Mutations in a helical minibinder against an oomycete ADP-ribosylation factor

The target, an ADP-ribosylation factor from Oomycota, had the sequence: MGNLVSQYLETAMDRMANYWAKPSRILLLGLDGAGKTTLLYKMKLGEAVTTIPTIGFNVETFQYKNIEFTAWDIGGQSKLRPLWRFYYEGADAVIFVLDSADRYRIDEAVEELHRVFEDHALRDCKLLVLANKQDQPGCMNVEELREKLSLHRVTRNPSHISKTVAVSGQGIDEGMVWLSRAVTSK

The starting binder, 91 residues long, had the sequence: SKEEFEEIFKEIKEVLKEELKLLKILEKKGLVEEYKEIIRELLFLAGEAWIEVRALRRKGEVDEKKLKEIREKIKEIAKKVKKAIEEAEKQ

Co-folded model of the target and the binder:
Amino acid sequence: MGNLVSQYLETAMDRMANYWAKPSRILLLGLDGAGKTTLLYKMKLGEAVTTIPTIGFNVETFQYKNIEFTAWDIGGQSKLRPLWRFYYEGADAVIFVLDSADRYRIDEAVEELHRVFEDHALRDCKLLVLANKQDQPGCMNVEELREKLSLHRVTRNPSHISKTVAVSGQGIDEGMVWLSRAVTSK
Amino acid sequence: SKEEFEEIFKEIKEVLKEELKLLKILEKKGLVEEYKEIIRELLFLAGEAWIEVRALRRKGEVDEKKLKEIREKIKEIAKKVKKAIEEAEKQ
């Protein structure tokens, strides 16, 4: 399953793991249904994903060498955010997954992204946005998404938008290459 | 019924508010590290209950036995949170 994509993805993950001599954590955030589980499977190269229950959503964890990837549904629980720090603490980067075809929930997703980065635990993270489901008819293109996201207002840290189709793995390599460079920069 | 699902979600949210209260007490007393694993466990159990209710709602099934079991789990979580608050306040 996805051997060619897995080779490129594995190379990108190895670059980050080799650069981070210490344990590192990357959070996959986004609304339910955006494709986080599918992306995680593509990233773990076919290994089983461990599901860890959390408040109002699934947390799926995948360990790759010294990198822990943790997938996390967000939304609806902002007053309880101080409790989330037990899952966010020590994160080095955030990958935020969007459903590019879901025009009805895009404003909700954007609002939640902005709210999540108000959390102290995530304020210093690099931010990669995966505009997922780009294969769907009528999906929002990157220019439209960039306008809605206003990433410069979310964080002062480096951020990026990549087009992805999680079911095929398309675009994951480009996003992960960017992320590896961002987290290795000063 | 659909109203029953919303009531259970509300019950879980109330437990989470109590967990937040516990965290605030622990922060004030400098006990967060001592209780760290207890907090993680209580968050895990609340999340588990939430996922179970969401799965039932998504399927549209009204399984009264499972809903009763979930509500009993929520009550047990609430008891554990209350006990932890009382213990933390005594320290």
């Amino acid at each position: 399953m996805g051997n060619l994509v897995s080779q490129y993805l594995e190379t990108a993950m190895d670059r980050m793991a080799n650069y981070w001599a210490k344990p590192s954590r990357i959070l996959l955030l986004g609304l339910d249904g955006a494709g986080k589980t599918t992306l995680l499977y593509k990233m773990k190269l076919g290994e089983a994903v461990t599901t860890i229950p959390t408040i109002g959503f699934n947390v799926e964890t995948f360990q790759y060498k010294n990198i822990e990837f943790t997938a996390w549904d967000i939304g609806g629980q902002s007053k309880l955010r101080p409790l989330w720090r037990f899952y966010y603490e020590g994160a080095d980067a955030v990958i935020f997954v969007l459903d590019s075809a879901d025009r009805y929930r895009i404003d909700e997703a954007v609002e939640e992204l902005h709210r999540v980065f108000e959390d102290h635990a995530l304020r210093d993270c690099k931010l990669l946005v995966l505009a997922n489901k780009q294969d769907q008819p009528g999906c929002m293109n990157v220019e439209e998404l960039r306008e809605k996201l206003s990433l410069h207002r979310v964080t002062r840290n480096p951020s990026h938008i990549s087009k992805t189709v999680a079911v095929s793995g398309q675009g994951i390599d480009e996003g992960m290459v960017w992320l590896s460079r961002a987290v290795t920069s000063k | 019924s659909k109203e029953e699902f919303e009531e259970i979600f509300k019950e879980i949210k109330e437990v989470l508010k109590e967990e937040l209260k516990l965290l605030k007490i622990l922060e004030k007393k400098g006990l967060v590290e001592e209780y760290k694993e207890i907090i993680r466990e209580l968050l895990f159990l609340a999340g588990e209950a939430w996922i179970e209710v969401r799965a039932l709602r998504r399927k549209g099934e009204v399984d009264e036995k499972k809903l009763k079991e979930i509500r009993e789990k929520i009550k047990e979580i609430a008891k554990k949170v209350k006990k932890a608050i009382e213990e933390a306040e005594k320290q």

The site on the target combined loop residues such as Ile52, Ile55 and Phe57, strand residues such as Val59 and Trp72, and a helical stretch from Lys79 to Tyr87. It was rich in hydrophobic side chains but also included the charged Arg25, Glu60, Arg85 and Glu89. All structures and binding outcomes were computed, with no experimental backing. Each round mutated the baseline, meaning the best design up to that point.

1. The variant with histidine in place of Trp50, in the binder's second helix, was predicted to bind less tightly than the starting design. Neither could be placed reliably on the target, so contacts could not explain why the smaller, more polar ring fared worse.

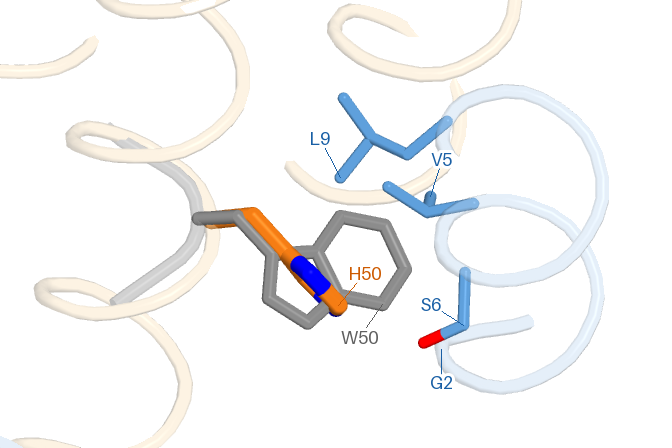
Histidine (orange) in place of Trp50 (gray), with target Gly2, Val5, Ser6 and Leu9 (blue) and the old binder overlaid on the new pose. Each close-up shows one of several predicted models, with close polar atoms joined by dashes; the discussion ignores those that don't recur across predictions.

2. Tryptophan in place of Glu19, in the first helix, seemed to hurt predicted binding. A bulky aromatic ring replaced a negative charge, but the binder's position remained uncertain and offered no structural explanation.

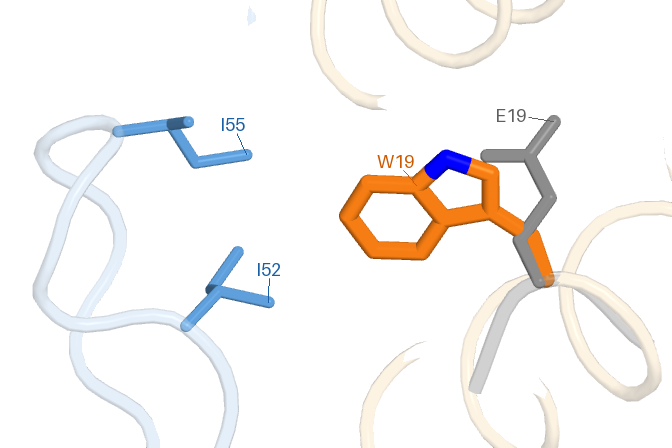
Tryptophan in place of Glu19, with target Ile52 and Ile55 and the old binder overlaid on the new pose.

3. With lysines in place of Glu19 in the first helix and Arg54 in the second, the target was predicted to be engaged less well than by the baseline. One mutation reversed a charge and the other conserved one. Their effects could not be separated, and again no dependable pose emerged.

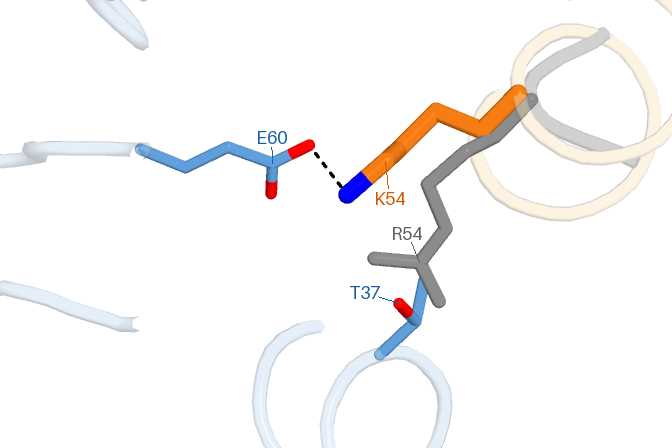
Lysine in place of Arg54, with target Thr37 and Glu60 and the old binder overlaid on the new pose.

4. Tyrosine in place of Lys17, in the first helix, was modelled next and appeared to enhance binding. The binder now adopted a credible pose, with Tyr17 against target Lys79 and Leu80. The ring probably suited the leucine and the aliphatic stem of Lys79, whose charge might have repelled a lysine. This variant became the baseline.

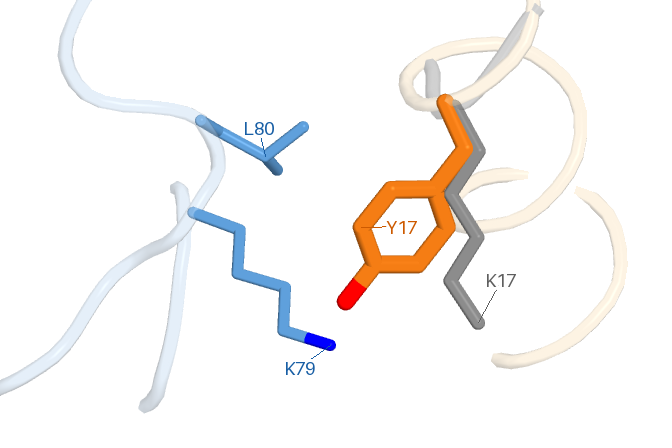
Tyrosine in place of Lys17, with target Lys79 and Leu80 and the old binder overlaid on the new pose.

5. The variant with glutamate in place of Leu20 and asparagine in place of Phe44 showed far poorer predicted binding. Leu20, in the first helix, had rested on target Pro82 and Leu83, and Phe44, in the second, on target Tyr87. The variant had no reliable pose, plausibly because these hydrophobic residues had turned polar, although this round could not apportion the loss.

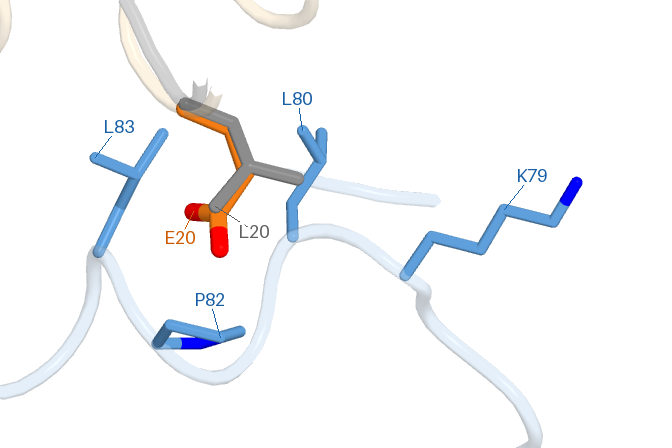
Glutamate in place of Leu20, overlaid on the earlier pose with target Lys79, Leu80, Pro82 and Leu83.

6. The binder with alanine in place of Glu27 was predicted to bind far less tightly than the baseline. This first-helix glutamate had formed a salt bridge with target Arg85. Alanine offered neither the charge nor the reach, and the binder's placement became uncertain, suggesting that the pairing helped to anchor it.

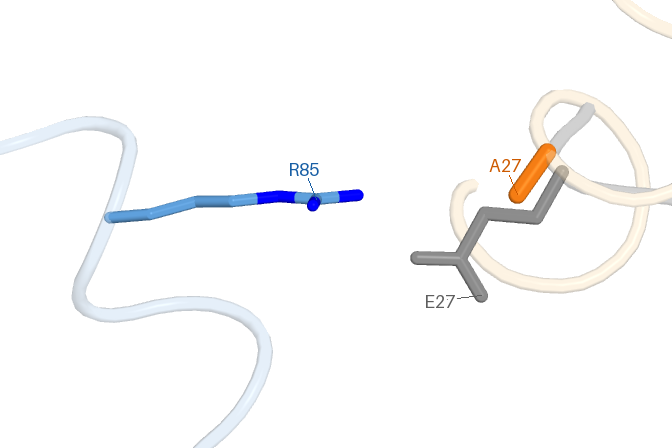
Alanine in place of Glu27, overlaid on the earlier pose with target Arg85.

7. Phenylalanine in place of Arg58, in the second helix, seemed roughly neutral for predicted binding. The arginine had made no persistent contact, whereas the phenylalanine lay against target Val49, and binder Trp50 gained contact with target Phe57. The added packing brought no clear advantage, and the baseline kept Arg58.

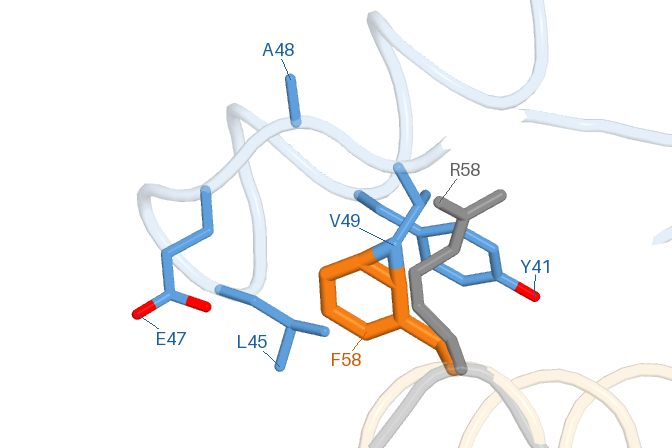
Phenylalanine in place of Arg58, with target Tyr41, Leu45, Glu47, Ala48 and Val49 and the old binder overlaid on the new pose.

8. With methionine in place of Leu23, computed engagement of the target was far worse. This first-helix leucine had nestled among target Pro82, Leu83, Arg85 and Phe86, while the variant could not be positioned with confidence. Because methionine is also hydrophobic, the loss suggested a need for leucine's compact, branched shape.

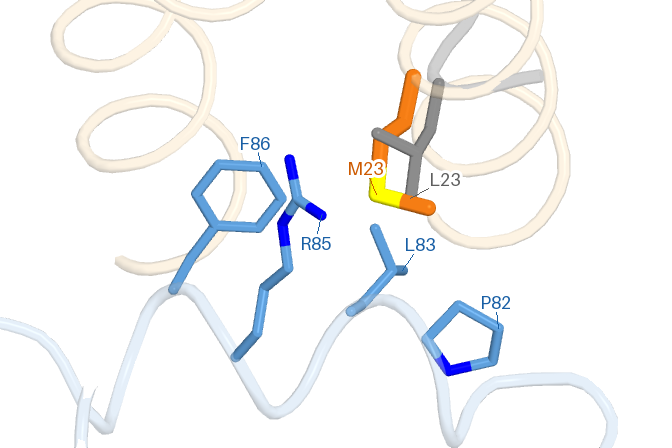
Methionine in place of Leu23, with target Pro82, Leu83, Arg85 and Phe86.

9. Glutamate in place of Leu20 was modelled alone and appeared to impair binding severely. Leucine's packing against target Pro82 and Leu83 gave way to an undefined pose, probably because burying a carboxylate there was costly. This mutation was thus enough for a loss like that of round 5, leaving the effect of asparagine at position 44 unknown.

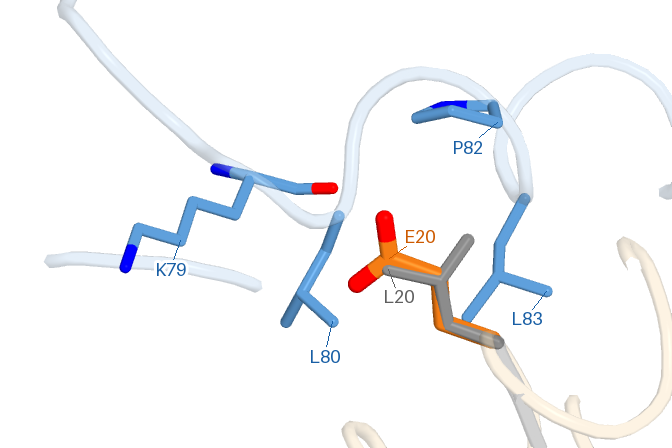
Glutamate in place of Leu20, overlaid on the earlier pose with target Lys79, Leu80, Pro82 and Leu83.

10. The variant with aspartate in place of Lys36 and glutamate in place of Arg40, both in the second helix, showed far poorer predicted binding. Lys36 had lain against target Phe86 and formed a salt bridge with target Glu89. Arg40 had also touched Glu89, though close to the like charge of target Arg25. No trustworthy pose remained, and repulsion from Glu89 may have outweighed any relief near Arg25, but neither reversal was tested alone.

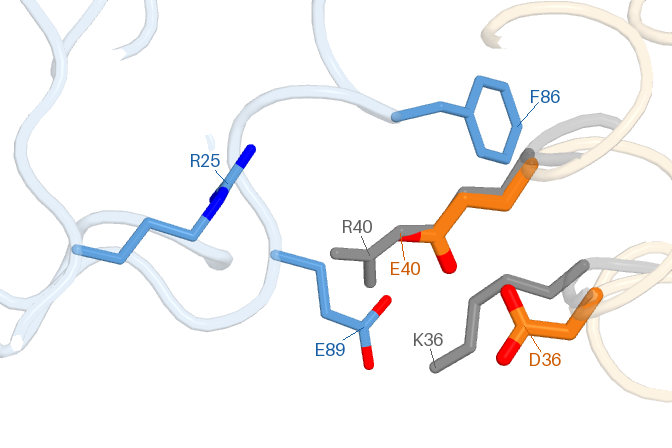
Aspartate in place of Lys36 and glutamate in place of Arg40, overlaid on the earlier pose with target Arg25, Phe86 and Glu89.

11. The binder with lysine in place of Tyr17 and valine in place of Lys36 was predicted to bind far less tightly, and its pose was unresolved. The first mutation undid round 4, removing the ring beside target Lys79 and Leu80. The second removed the charge paired with target Glu89, which may have deepened the loss.

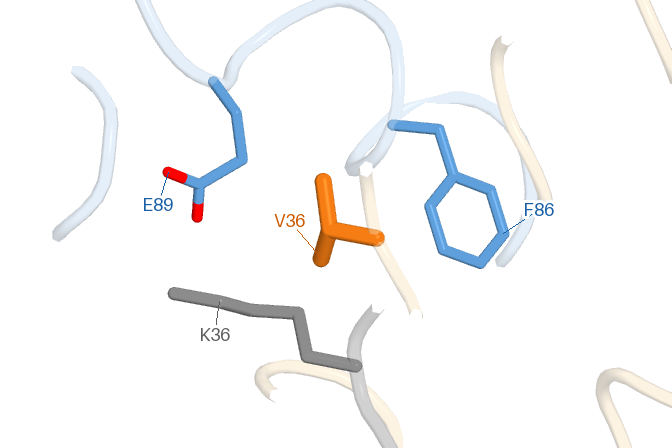
Valine in place of Lys36, with target Phe86 and Glu89.

12. Phenylalanine in place of Leu16, together with lysine in place of Tyr17, seemed to hurt predicted binding. In the first helix, Leu16 had contacted target Phe57 and Leu80, and Tyr17 target Lys79 and Leu80. The variant lacked a dependable pose, but losing the tyrosine could have accounted for that, so the phenylalanine's own effect remained unclear.

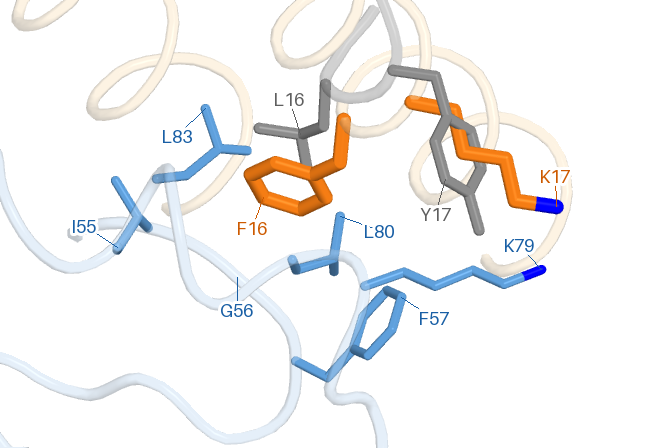
Phenylalanine in place of Leu16 and lysine in place of Tyr17, with target Ile55, Gly56, Phe57, Lys79, Leu80 and Leu83.

13. With glutamine in place of Leu23, the target was predicted to be engaged far less well. No convincing arrangement replaced leucine's fit among target Pro82, Leu83, Arg85 and Phe86. The polar amide probably suited this patch poorly, but since methionine had also fared badly, shape seemed to matter too.

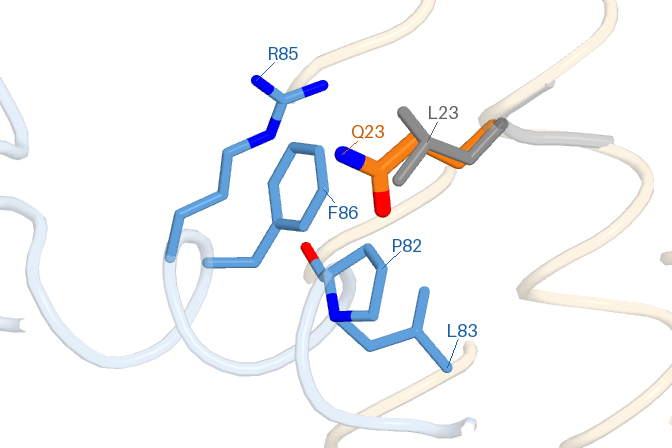
Glutamine in place of Leu23, overlaid on the earlier pose with target Pro82, Leu83, Arg85 and Phe86.

14. When modelled, lysine in place of Leu43 appeared to impair binding greatly. This second-helix leucine had sat against target Phe57, Leu83 and Tyr87. The variant had no settled placement, consistent with the cost of stripping water from a charged amine in hydrophobic surroundings.

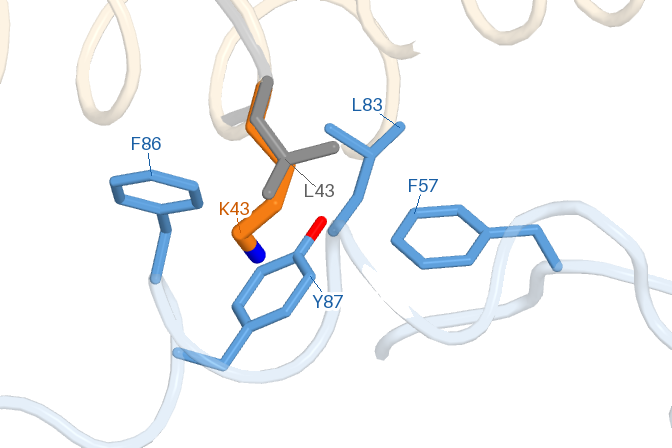
Lysine in place of Leu43, overlaid on the earlier pose with target Phe57, Leu83, Phe86 and Tyr87.

15. The variant with phenylalanine in place of Trp50 and glutamine in place of Arg57, both in the second helix, showed better predicted binding. Trp50 had only grazed target Ile55 and Asn58, whereas Phe50 packed against them and Val59. Gln57 brushed target Ile52, while the arginine had had no lasting partner. Binder Arg58 gained packing and a hydrogen bond with target Tyr41 and a salt bridge with target Glu60, although binder Arg40 stopped packing against target Glu89. The smaller side chains may have let the helix seat more closely, but neither could be credited alone. Both entered the baseline.

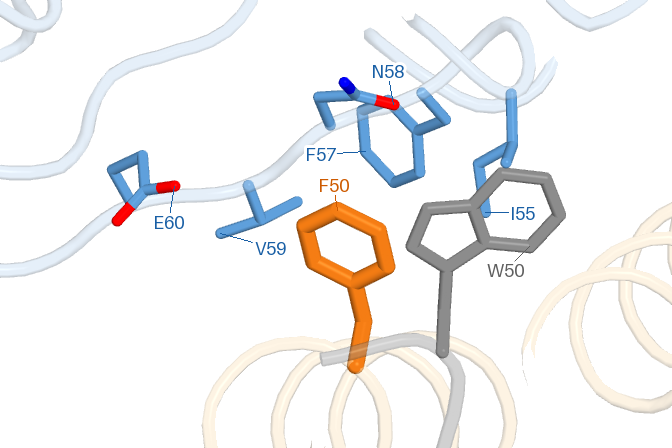
Phenylalanine in place of Trp50, with target Ile55, Phe57, Asn58, Val59 and Glu60.

16. The binder with isoleucine in place of Gly47, in the second helix, was predicted to bind far more tightly than the baseline. Glycine had scarcely reached target Tyr87, whereas isoleucine met target Phe57, Val59, Trp72 and Tyr87. It probably filled a hydrophobic hollow and may also have steadied the helix. Binder Leu16 and Leu43 gained contact with target Trp84, and binder Val32 with target Phe86. Binder Leu43, Phe50 and Arg54 lost their packing against target Phe57, Ile55 and Ile52, respectively. The mutation was retained.

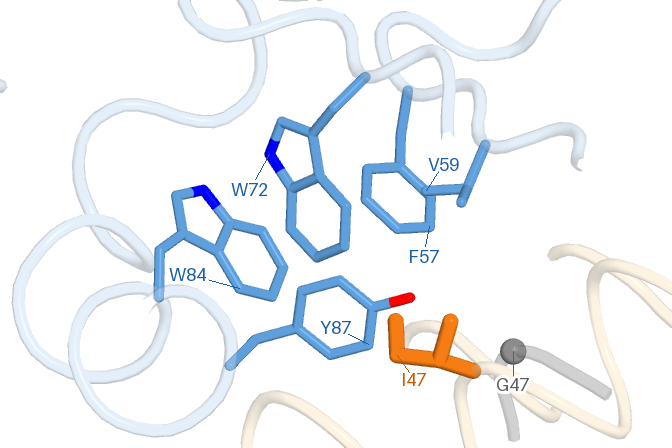
Isoleucine in place of Gly47, with target Phe57, Val59, Trp72, Trp84 and Tyr87.

The best design overall carried Tyr17, Ile47, Phe50 and Gln57. It had a confidently modelled interface and ranked far above the start in predicted binding.

Its sequence was: SKEEFEEIFKEIKEVLYEELKLLKILEKKGLVEEYKEIIRELLFLAIEAFIEVRALQRKGEVDEKKLKEIREKIKEIAKKVKKAIEEAEKQ

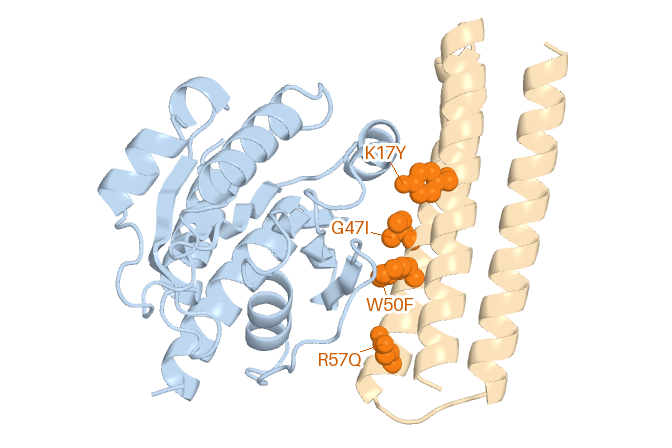
The final complex, with the target pale blue, the binder pale orange and side chains that differ from the start as orange spheres.

The predictions favored a continuous hydrophobic face across the binder's first and second helices. On the first, this meant leucines at 16, 20 and 23 against the target's helical stretch, and tyrosine at 17, which in the final model lay on target Leu80 and hydrogen-bonded to target Gln77. On the second, it meant leucine at 43 and isoleucine at 47 among the target's aromatic rings. Phenylalanine at 50 was favored in combination with glutamine at 57.

Around that face, the predictions favored complementary charges: an acid at binder position 27 for target Arg85, and basic residues at 36 and 40 for target Glu89. They disfavored removing or reversing those charges, introducing charge at 20 or 43, leaving position 47 without a side chain, and exchanging Leu23 for glutamine or even the similarly hydrophobic methionine.